Tuning a minibinder against a GAF domain

The target is a GAF domain-containing protein from Chitinibacteraceae. The binding site is largely helical, with nonpolar patches, several arginines and adjoining loops.

Target sequence: MTEAEWVRLNYAVLGEATAKFRGARFFAALVLCLTRVSGAHYAFVTLRDSGHAAKGYSLAFADGNNTRQPFSYDLATTPCNAVLGGNPVSLPCDVSQAFPAAQGIYSGYCGLPLQDEGGATLGLLAVADDRTLGHVERLEALLRLLVGRTAAELECHIAHRHIQPLAQSR

Starting binder, 77 residues: SSSRSLAELAMELFELIDNIRNGEEFDADRFKSTTDQLVEKGDVGRDALEIILEQLEDMSDEPSEDTRIAIDILKDA

A model of the two together, with the target as the first chain:
């Protein structure tokens, strides 16, 4: 099987597995299914924490067959901080040499920025592994097909947080 | 559903091998049944099985008993 065939089949599988979900359920389904098809131990969506440029907010996080509740973490010396600055990171191993926060936590990382139509980075979509992240080029290619819809769902998520029914706000 | 899609079948196999990866119970009968249903999908089903096999073979240098059982099921299909 070619790398292009691998990407197309897994994109189709992910598309179907997530097609019926929106909002928080979309992000949870996406990251869980992404760990499965990629074989990576971690998959997640992160955005900058509101009012705290040094912190990330993991909106969805999968760890094996499980998802975690959303949480905040320090972005200092993480590859996530570089991706939130608009710079893709694709490193199959030794991530901690460039990004010390990865030390003892993960060895491989592949992450892409989630951008609005104007090119502003809203967040990131990433996979990571405590072992070498094999076949990182085809994995990056798969993520590139996913970022469009994921960014659109993230835009909706951000807009929903700023628009509340007037009755509820009282 | 009695007529499961390629994606539903593939995702079930991915889930079952993640159970192996996480040290959880491996349902070999369900793995074999789902593998057989993917074979019934023809060439695209066999392409999906190739992806599953690659993940199993990449999982560790010294595969567990459950990993070996899963690989044997795929190779016999």
């Amino acid at each position: 099987m070619t790398e292009a065939e691998w990407v197309r089949l897994n994109y189709a599988v992910l598309g179907e597995a997530t097609a019926k979900f929106r909002g928080a359920r979309f992000f949870a389904a996406l990251v869980l299914c992404l760990t499965r098809v990629s074989g990576a131990h971690y998959a997640f969506v992160t955005l900058r924490d509101s009012g705290h440029a040094a912190k990330g907010y993991s909106l969805a996080f999968a760890d094996g067959n499980n998802t975690r509740q959303p949480f905040s973490y320090d972005l200092a010396t993480t590859p996530c901080n570089a991706v939130l600055g608009g710079n893709p990171v694709s490193l199959p191993c030794d991530v901690s040499q460039a990004f010390p926060a990865a030390q003892g936590i993960y060895s491989g990382y592949c992450g892409l920025p989630l951008q609005d139509e104007g090119g502003a980075t809203l967040g990131l979509l990433a996979v990571a592994d405590d072992r070498t992240l094999g076949h990182v080029e085809r994995l990056e290619a798969l993520l590139r097909l996913l970022v469009g819809r994921t960014a659109a769902e993230l835009e909706c998520h951000i807009a929903h947080r700023h628009i509340q029914p007037l009755a509820q706000s009282r | 559903s009695s007529s499961r899609s390629l994606a539903e079948l593939a995702m079930e196999l991915f889930e079952l091998i993640d159970n192996i990866r996480n040290g959880e119970e491996f349902d070999a009968d369900r793995f074999k049944s789902t593998t057989d249903q993917l074979v019934e999908k023809g060439d695209v089903g066999r392409d999906a099985l190739e992806i599953i096999l690659e993940q199993l073979e990449d999982m560790s240098d010294e595969p567990s008993e459950d990993t070996r059982i899963a690989i044997d099921i795929l190779k016999d299909a």

The binder meets the site with helices 1 and 3. All structures and effects here are computed, and none has been confirmed by experiment. Each mutant is built on the best design so far and compared with it.

The first mutant combines Glu8Ala, Asp18Ala and Asn22Tyr in helix 1. Glu8 grazes target Glu16, Asp18 rests against target Asn65, and Asn22 brushes target His41, Gly64 and Asn65. Predicted binding is much stronger, and all three are kept. Tyr22 lies against those same neighbours, Ala18 meets target Arg36, and binder Glu15 gains a salt bridge to that arginine. The ring probably covers surface that asparagine hardly reaches, though credit is shared.

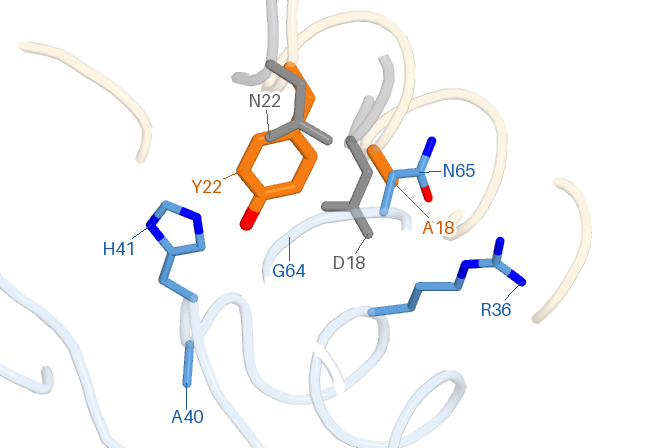
Asn22Tyr and Asp18Ala near target Arg36, His41 and Asn65, with old side chains gray, new ones orange and target residues blue. Dashes in these pictures mark polar contacts in a single prediction; the description keeps to bonds found in a majority of the models.

Next come Glu15Pro, Asp47Asn and Ile51Arg. Glu15 pairs with target Arg36; in helix 3, Asp47 has no steady partner and Ile51 sits on target Trp6 and Leu9. The predicted effect is strongly negative, with no reliable pose. Proline may disrupt the helix, and arginine puts charge on a nonpolar patch.

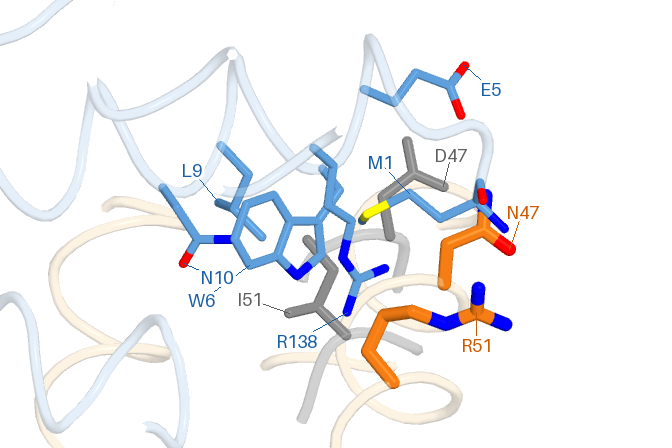
Ile51Arg and Asp47Asn near target Met1, Trp6 and Leu9.

Arg21Tyr replaces a helix 1 residue that touches target Gly39, near the like charge of target Arg131. The mutant is predicted to bind far worse and cannot be placed confidently. A rigid ring may fit poorly where a flexible chain can bend away.

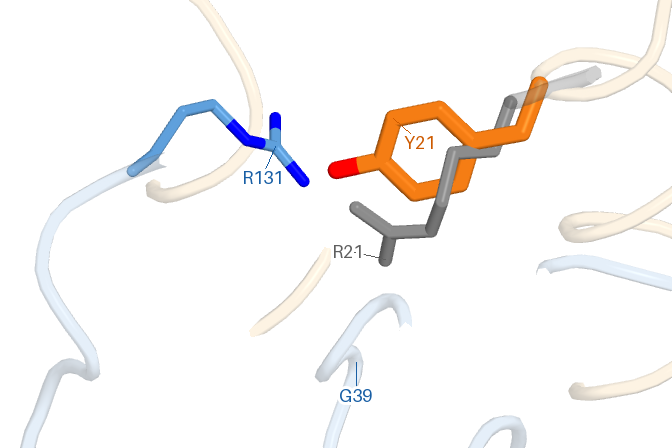
Arg21Tyr laid onto the earlier design's pose, beside target Gly39 and Arg131.

Ser5Asn, Arg21Lys and Glu54Ile follow. Ser5, in the opening loop, grazes target Glu16, Arg21 touches target Gly39, and Glu54 in helix 3 forms a salt bridge with target Arg138. Predicted binding is about the same, so none is kept. Asn5 hydrogen-bonds to target Glu16 and Lys21 to the target Gly39 backbone, perhaps offsetting the lost bridge.

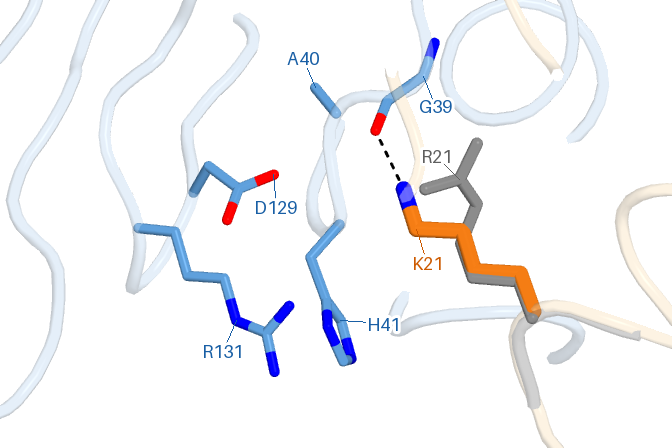
Arg21Lys near target Gly39, His41 and Arg131.

Glu15Ser, Ala18Glu and Tyr22Asn alter two residues touching target Arg36 and the ring beside target His41. This mutant comes out behind in the prediction. Ser15 and Glu18 reach target Asn65, which Asn22 only skims. Losing the salt bridge and the ring's coverage probably outweighs these contacts.

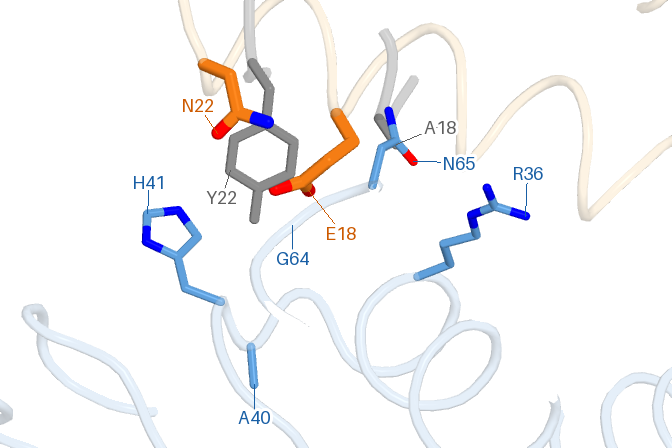
Tyr22Asn and Ala18Glu near target Arg36, His41 and Asn65.

In helix 1, Leu6Tyr, Glu15Arg and Arg21Ala replace residues that respectively brush target Leu9, pair with target Arg36 and touch target Gly39. The set is expected to hurt greatly. Tyr6 grazes target Ala12, Ala21 has no steady partner, and Arg15 lies against target Arg36, plausibly turning attraction into repulsion.

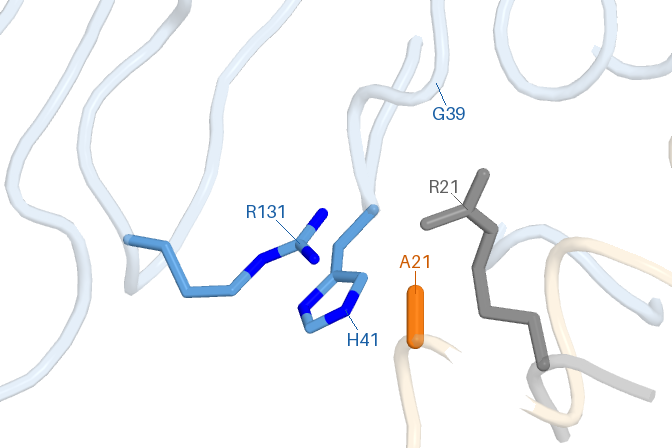
Arg21Ala near target Gly39, His41 and Arg131.

Glu24Phe changes a loop residue that hydrogen-bonds to target Asn65. The prediction hardly moves, and Glu24 stays. Phe24 rests on the same asparagine, apparently trading a polar contact for packing of similar worth.

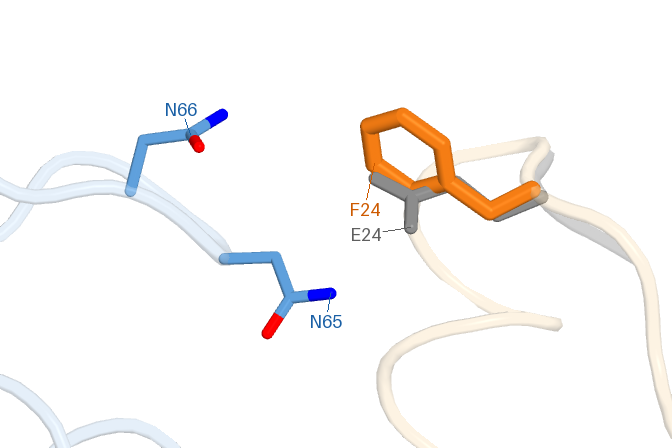
Glu24Phe beside target Asn65 and Asn66.

Leu6Asp, Asp47Met and Glu54Trp come together. Leu6 brushes target Leu9, Asp47 lacks a steady partner, and Glu54 pairs with target Arg138. Predicted binding is much weaker. Asp6 makes no lasting contact, Met47 reaches target Glu5, and Trp54 spreads over target Met1, Glu3, Trp6 and Arg138. The added bulk may not repay the lost charge pair.

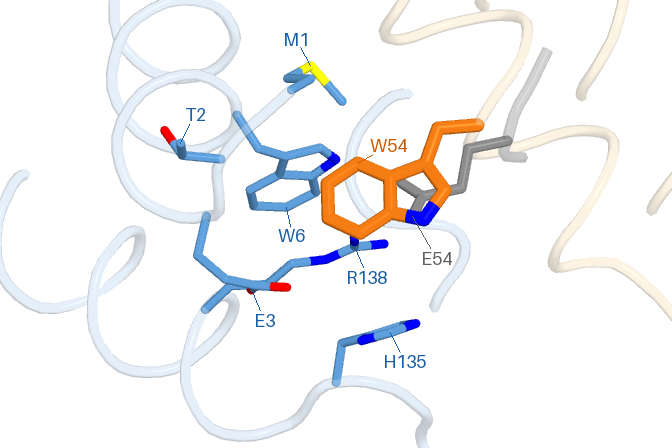
Glu54Trp near target Met1, Trp6 and Arg138.

The next mutant carries Phe14Lys, Ala18Val, Tyr22Trp and Ile51Thr. The old residues touch, in order, target Val37, Arg36, the His41 region, and Trp6 with Leu9. It is predicted to bind worse. Val18 adds target Gly64 and Asn65, Trp22 shifts toward target Asp63, Lys14 lies by target Arg36, and Thr51 loses target Leu9. Making positions 14 and 51 more polar may be the cost.

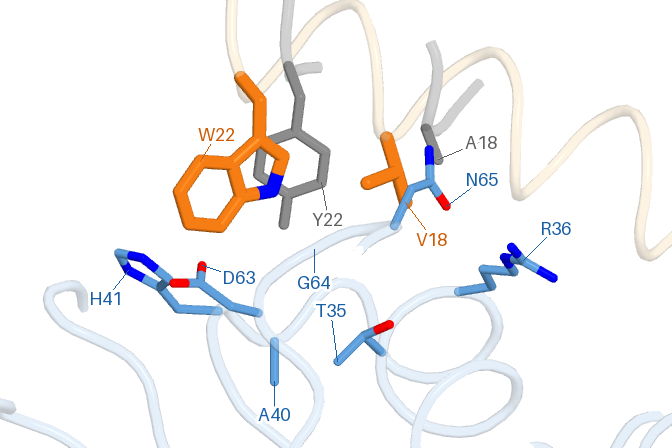
Tyr22Trp and Ala18Val near target Arg36, His41, Asp63 and Gly64.

Ala7Asp, Tyr22Asn, Asp47Leu and Ile51Tyr span both helices. Ala7 touches target Ala12 and Glu16, Tyr22 covers target His41, Asp47 is unpartnered, and Ile51 sits on target Trp6 and Leu9. The mutant falls far behind in the prediction, with no trustworthy pose. Repulsion between Asp7 and target Glu16, the missing ring and crowding at 51 are all possible causes.

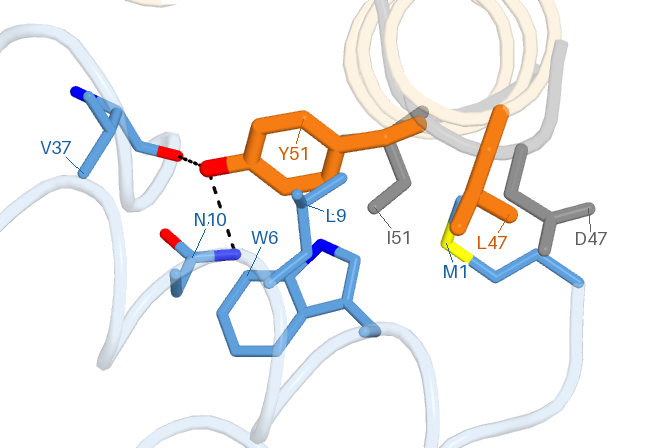
Ile51Tyr and Asp47Leu near target Met1, Trp6 and Leu9.

Phe14Asn changes the helix 1 residue on target Val37, alongside Glu50Ala and Asp58Glu in helix 3, where Glu50 has no steady contact and Asp58 grazes target His135. The predicted effect is negative. Glu58 hydrogen-bonds to that histidine, but binder Glu54 loses its salt bridge. Asn14 still touches target Val37, probably a poor match for a polar amide.

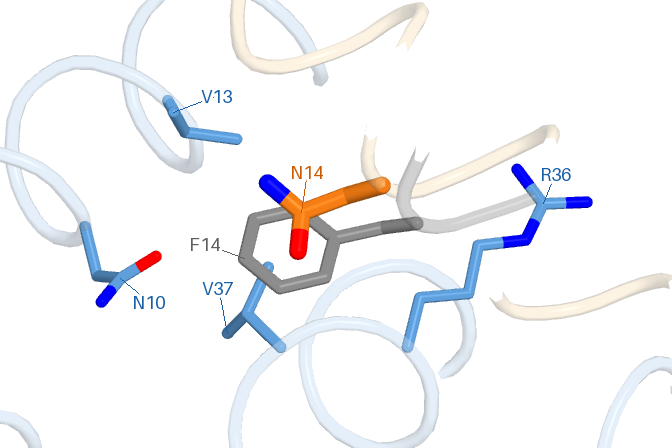
Phe14Asn near target Val13, Arg36 and Val37.

Arg21Ile, Glu50Lys, Ile51Leu and Glu54Trp are tried next. Glu50 is unpartnered, while Arg21 touches target Gly39, Ile51 target Trp6 and Leu9, and Glu54 target Arg138. Predicted binding is far weaker, and the pose is uncertain. Removing the acid at 54 may contribute, but no single cause can be isolated.

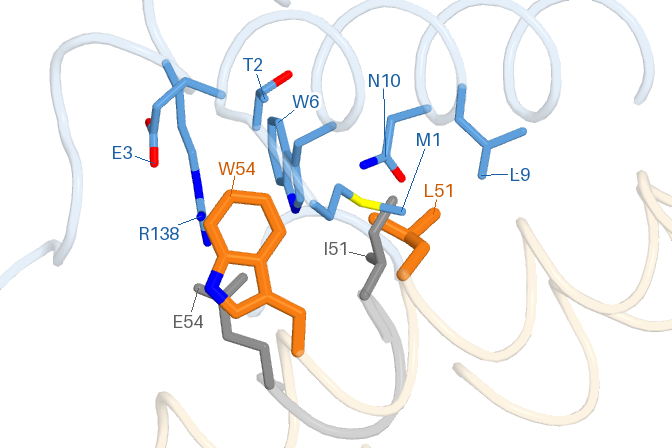
Ile51Leu and Glu54Trp near target Trp6, Leu9 and Arg138.

Phe14Leu alone replaces the ring on target Val37. It is expected to help and is carried forward. Leu14 keeps that contact, while binder Leu6 settles on target Leu9 and binder Glu54 on target Met1. A smaller side chain that is still nonpolar may let the helices seat more closely.

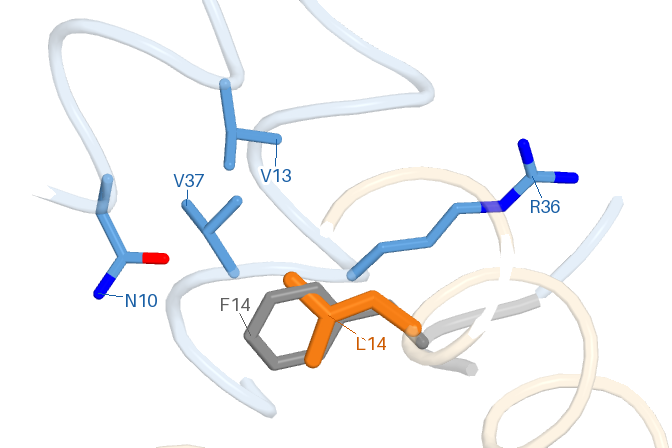
Phe14Leu near target Val13, Arg36 and Val37.

Glu54Ile now appears by itself, changing the residue that touches target Met1 and pairs with target Arg138. The predicted effect is large and negative. Ile54 only skims the arginine, and helix 1 contacts shift. The salt bridge likely matters; the earlier neutral mutant containing Ile54 may reflect compensating substitutions or its different background.

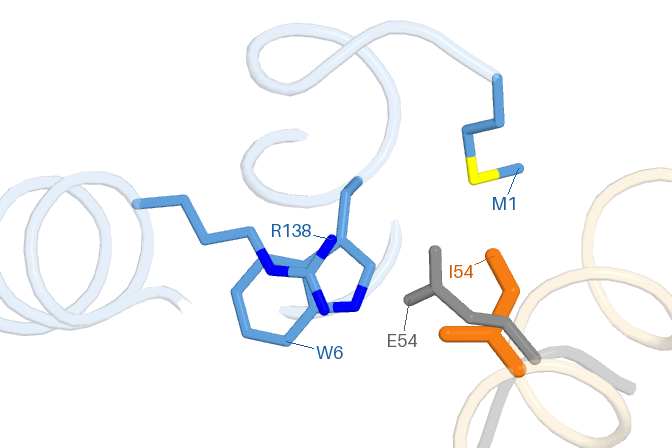
Glu54Ile near target Met1, Trp6 and Arg138.

Ala8Ser, Ala10Gly, Arg21Lys and Glu24Thr follow. Ala8 rests on target Glu16, Ala10 in helix 1 grazes target Leu9 and Val13, Arg21 brushes target Gly39, and Glu24 hydrogen-bonds to target Asn65. The mutant is predicted to bind much worse. Ser8 keeps its contact and Lys21 bonds to the target Gly39 backbone, but Gly10 and Thr24 lose their partners. Glycine may also loosen the helix.

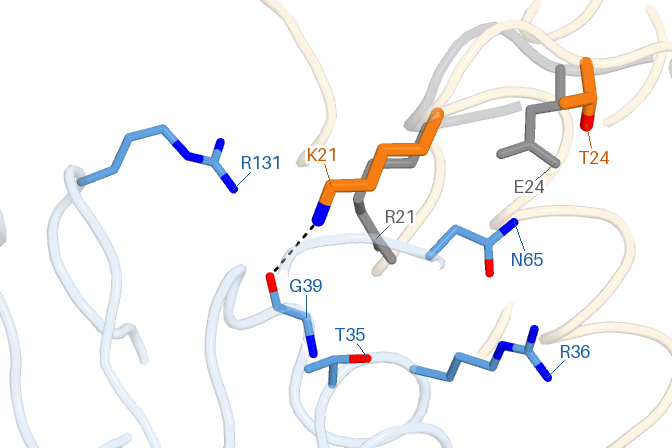
Arg21Lys and Glu24Thr near target Gly39, Asn65 and Arg131.

Ala10Gln is combined with Val44Glu, Asp47Leu and Asp58Asn in helix 3. Ala10 grazes target Leu9 and Val13, Val44 has no steady contact, Asp47 sits near the like charge of target Glu5, and Asp58 brushes target Arg131 and His135. The mutant comes out ahead in the prediction, and all four are kept. Gln10 hydrogen-bonds to target Asn10, Glu44 pairs with target Arg8, and Leu47 lies on target Met1, Glu5 and Leu9; Asn58 stays peripheral. Better charge matching and added packing probably act together.

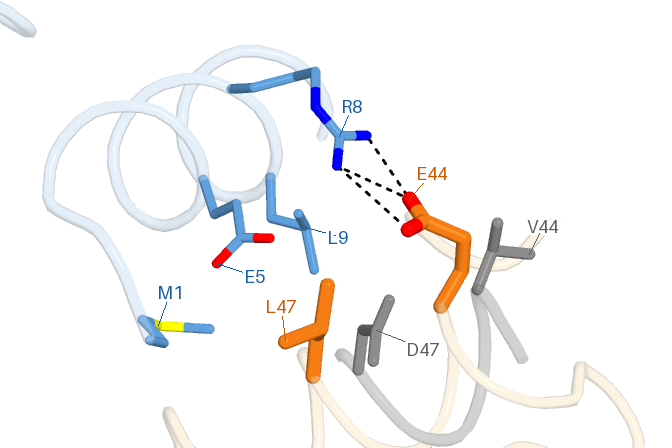
Asp47Leu and Val44Glu near target Met1, Glu5, Arg8 and Leu9.

Leu6Val and Glu50Ala change residues that graze target Leu9 and Met1 respectively, while Gln55Asn shortens a helix 3 side chain hydrogen-bonded to the backbone of target Arg36 and Val37. Predicted binding is essentially unchanged, and none is kept. Val6 loses contact, Ala50 still grazes, and Asn55 hardly reaches its partners. The contacts do not explain why this costs so little.

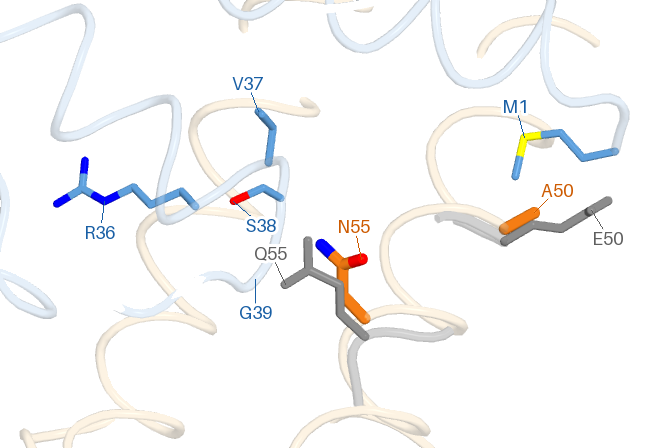
Gln55Asn and Glu50Ala near target Met1, Arg36 and Val37.

Ser5Asn and Ala8Tyr alter residues beside target Glu16, together with Glu50Val, near target Met1, and Glu54Ala, at the partner of target Arg138. The combination is expected to hurt badly and yields no dependable pose. The lost salt bridge is a likely contributor, and Tyr8 may crowd the surface.

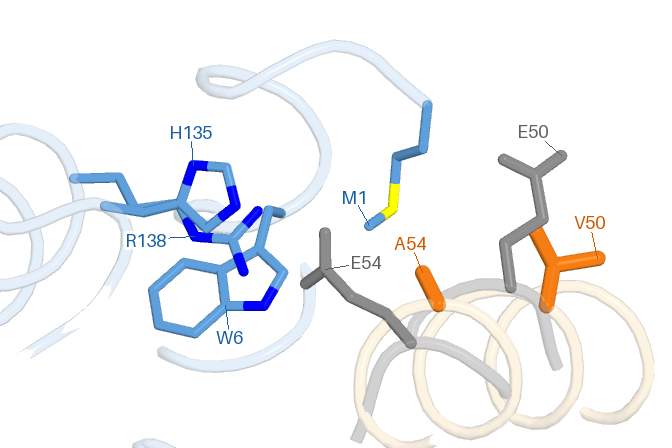
Glu54Ala and Glu50Val near target Met1, Trp6 and Arg138.

The best design overall carries Glu8Ala, Ala10Gln, Phe14Leu, Asp18Ala, Asn22Tyr, Val44Glu, Asp47Leu and Asp58Asn. It is predicted to bind far better than the start, with a confidently modelled interface.

Final sequence: SSSRSLAALQMELLELIANIRYGEEFDADRFKSTTDQLVEKGDEGRLALEIILEQLENMSDEPSEDTRIAIDILKDA

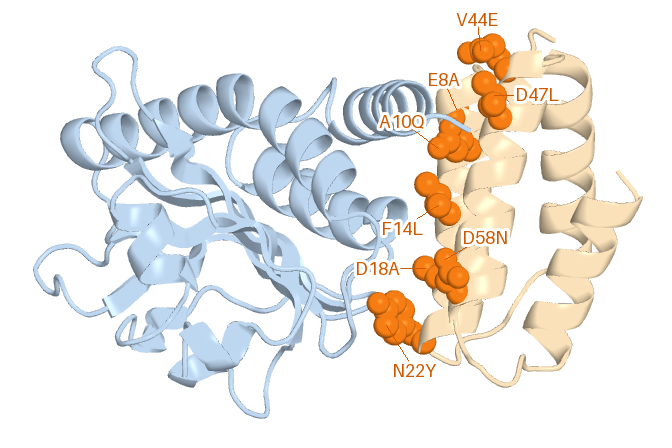
The final complex, with the target pale blue, the binder pale orange and side chains that differ from the start as orange spheres.

The predictions favor a nonpolar centre: binder Met11 on target Val13, Leu14 on target Val37, and Leu47 and Ile51 over target Met1, Trp6 and Leu9. Around it, they favor acids facing arginines, with binder Glu54 at target Arg138, Glu15 at target Arg36 and Glu44 at target Arg8. They also favor a tyrosine at binder position 22 against target His41, Gly64 and Asn65, alanines at 8 and 18, and a glutamine at 10 reaching target Asn10. Only positions 14, 21 and 54 show an effect when changed alone; the other preferences rest on combinations or modelled contacts.

The predictions argue against removing the binder's acid at 54 or placing a ring at 21, where a long, flexible basic side chain seems better suited. Less directly, they discourage polar residues at 14 and 51, a positive charge facing target Arg36, and proline or glycine within helix 1.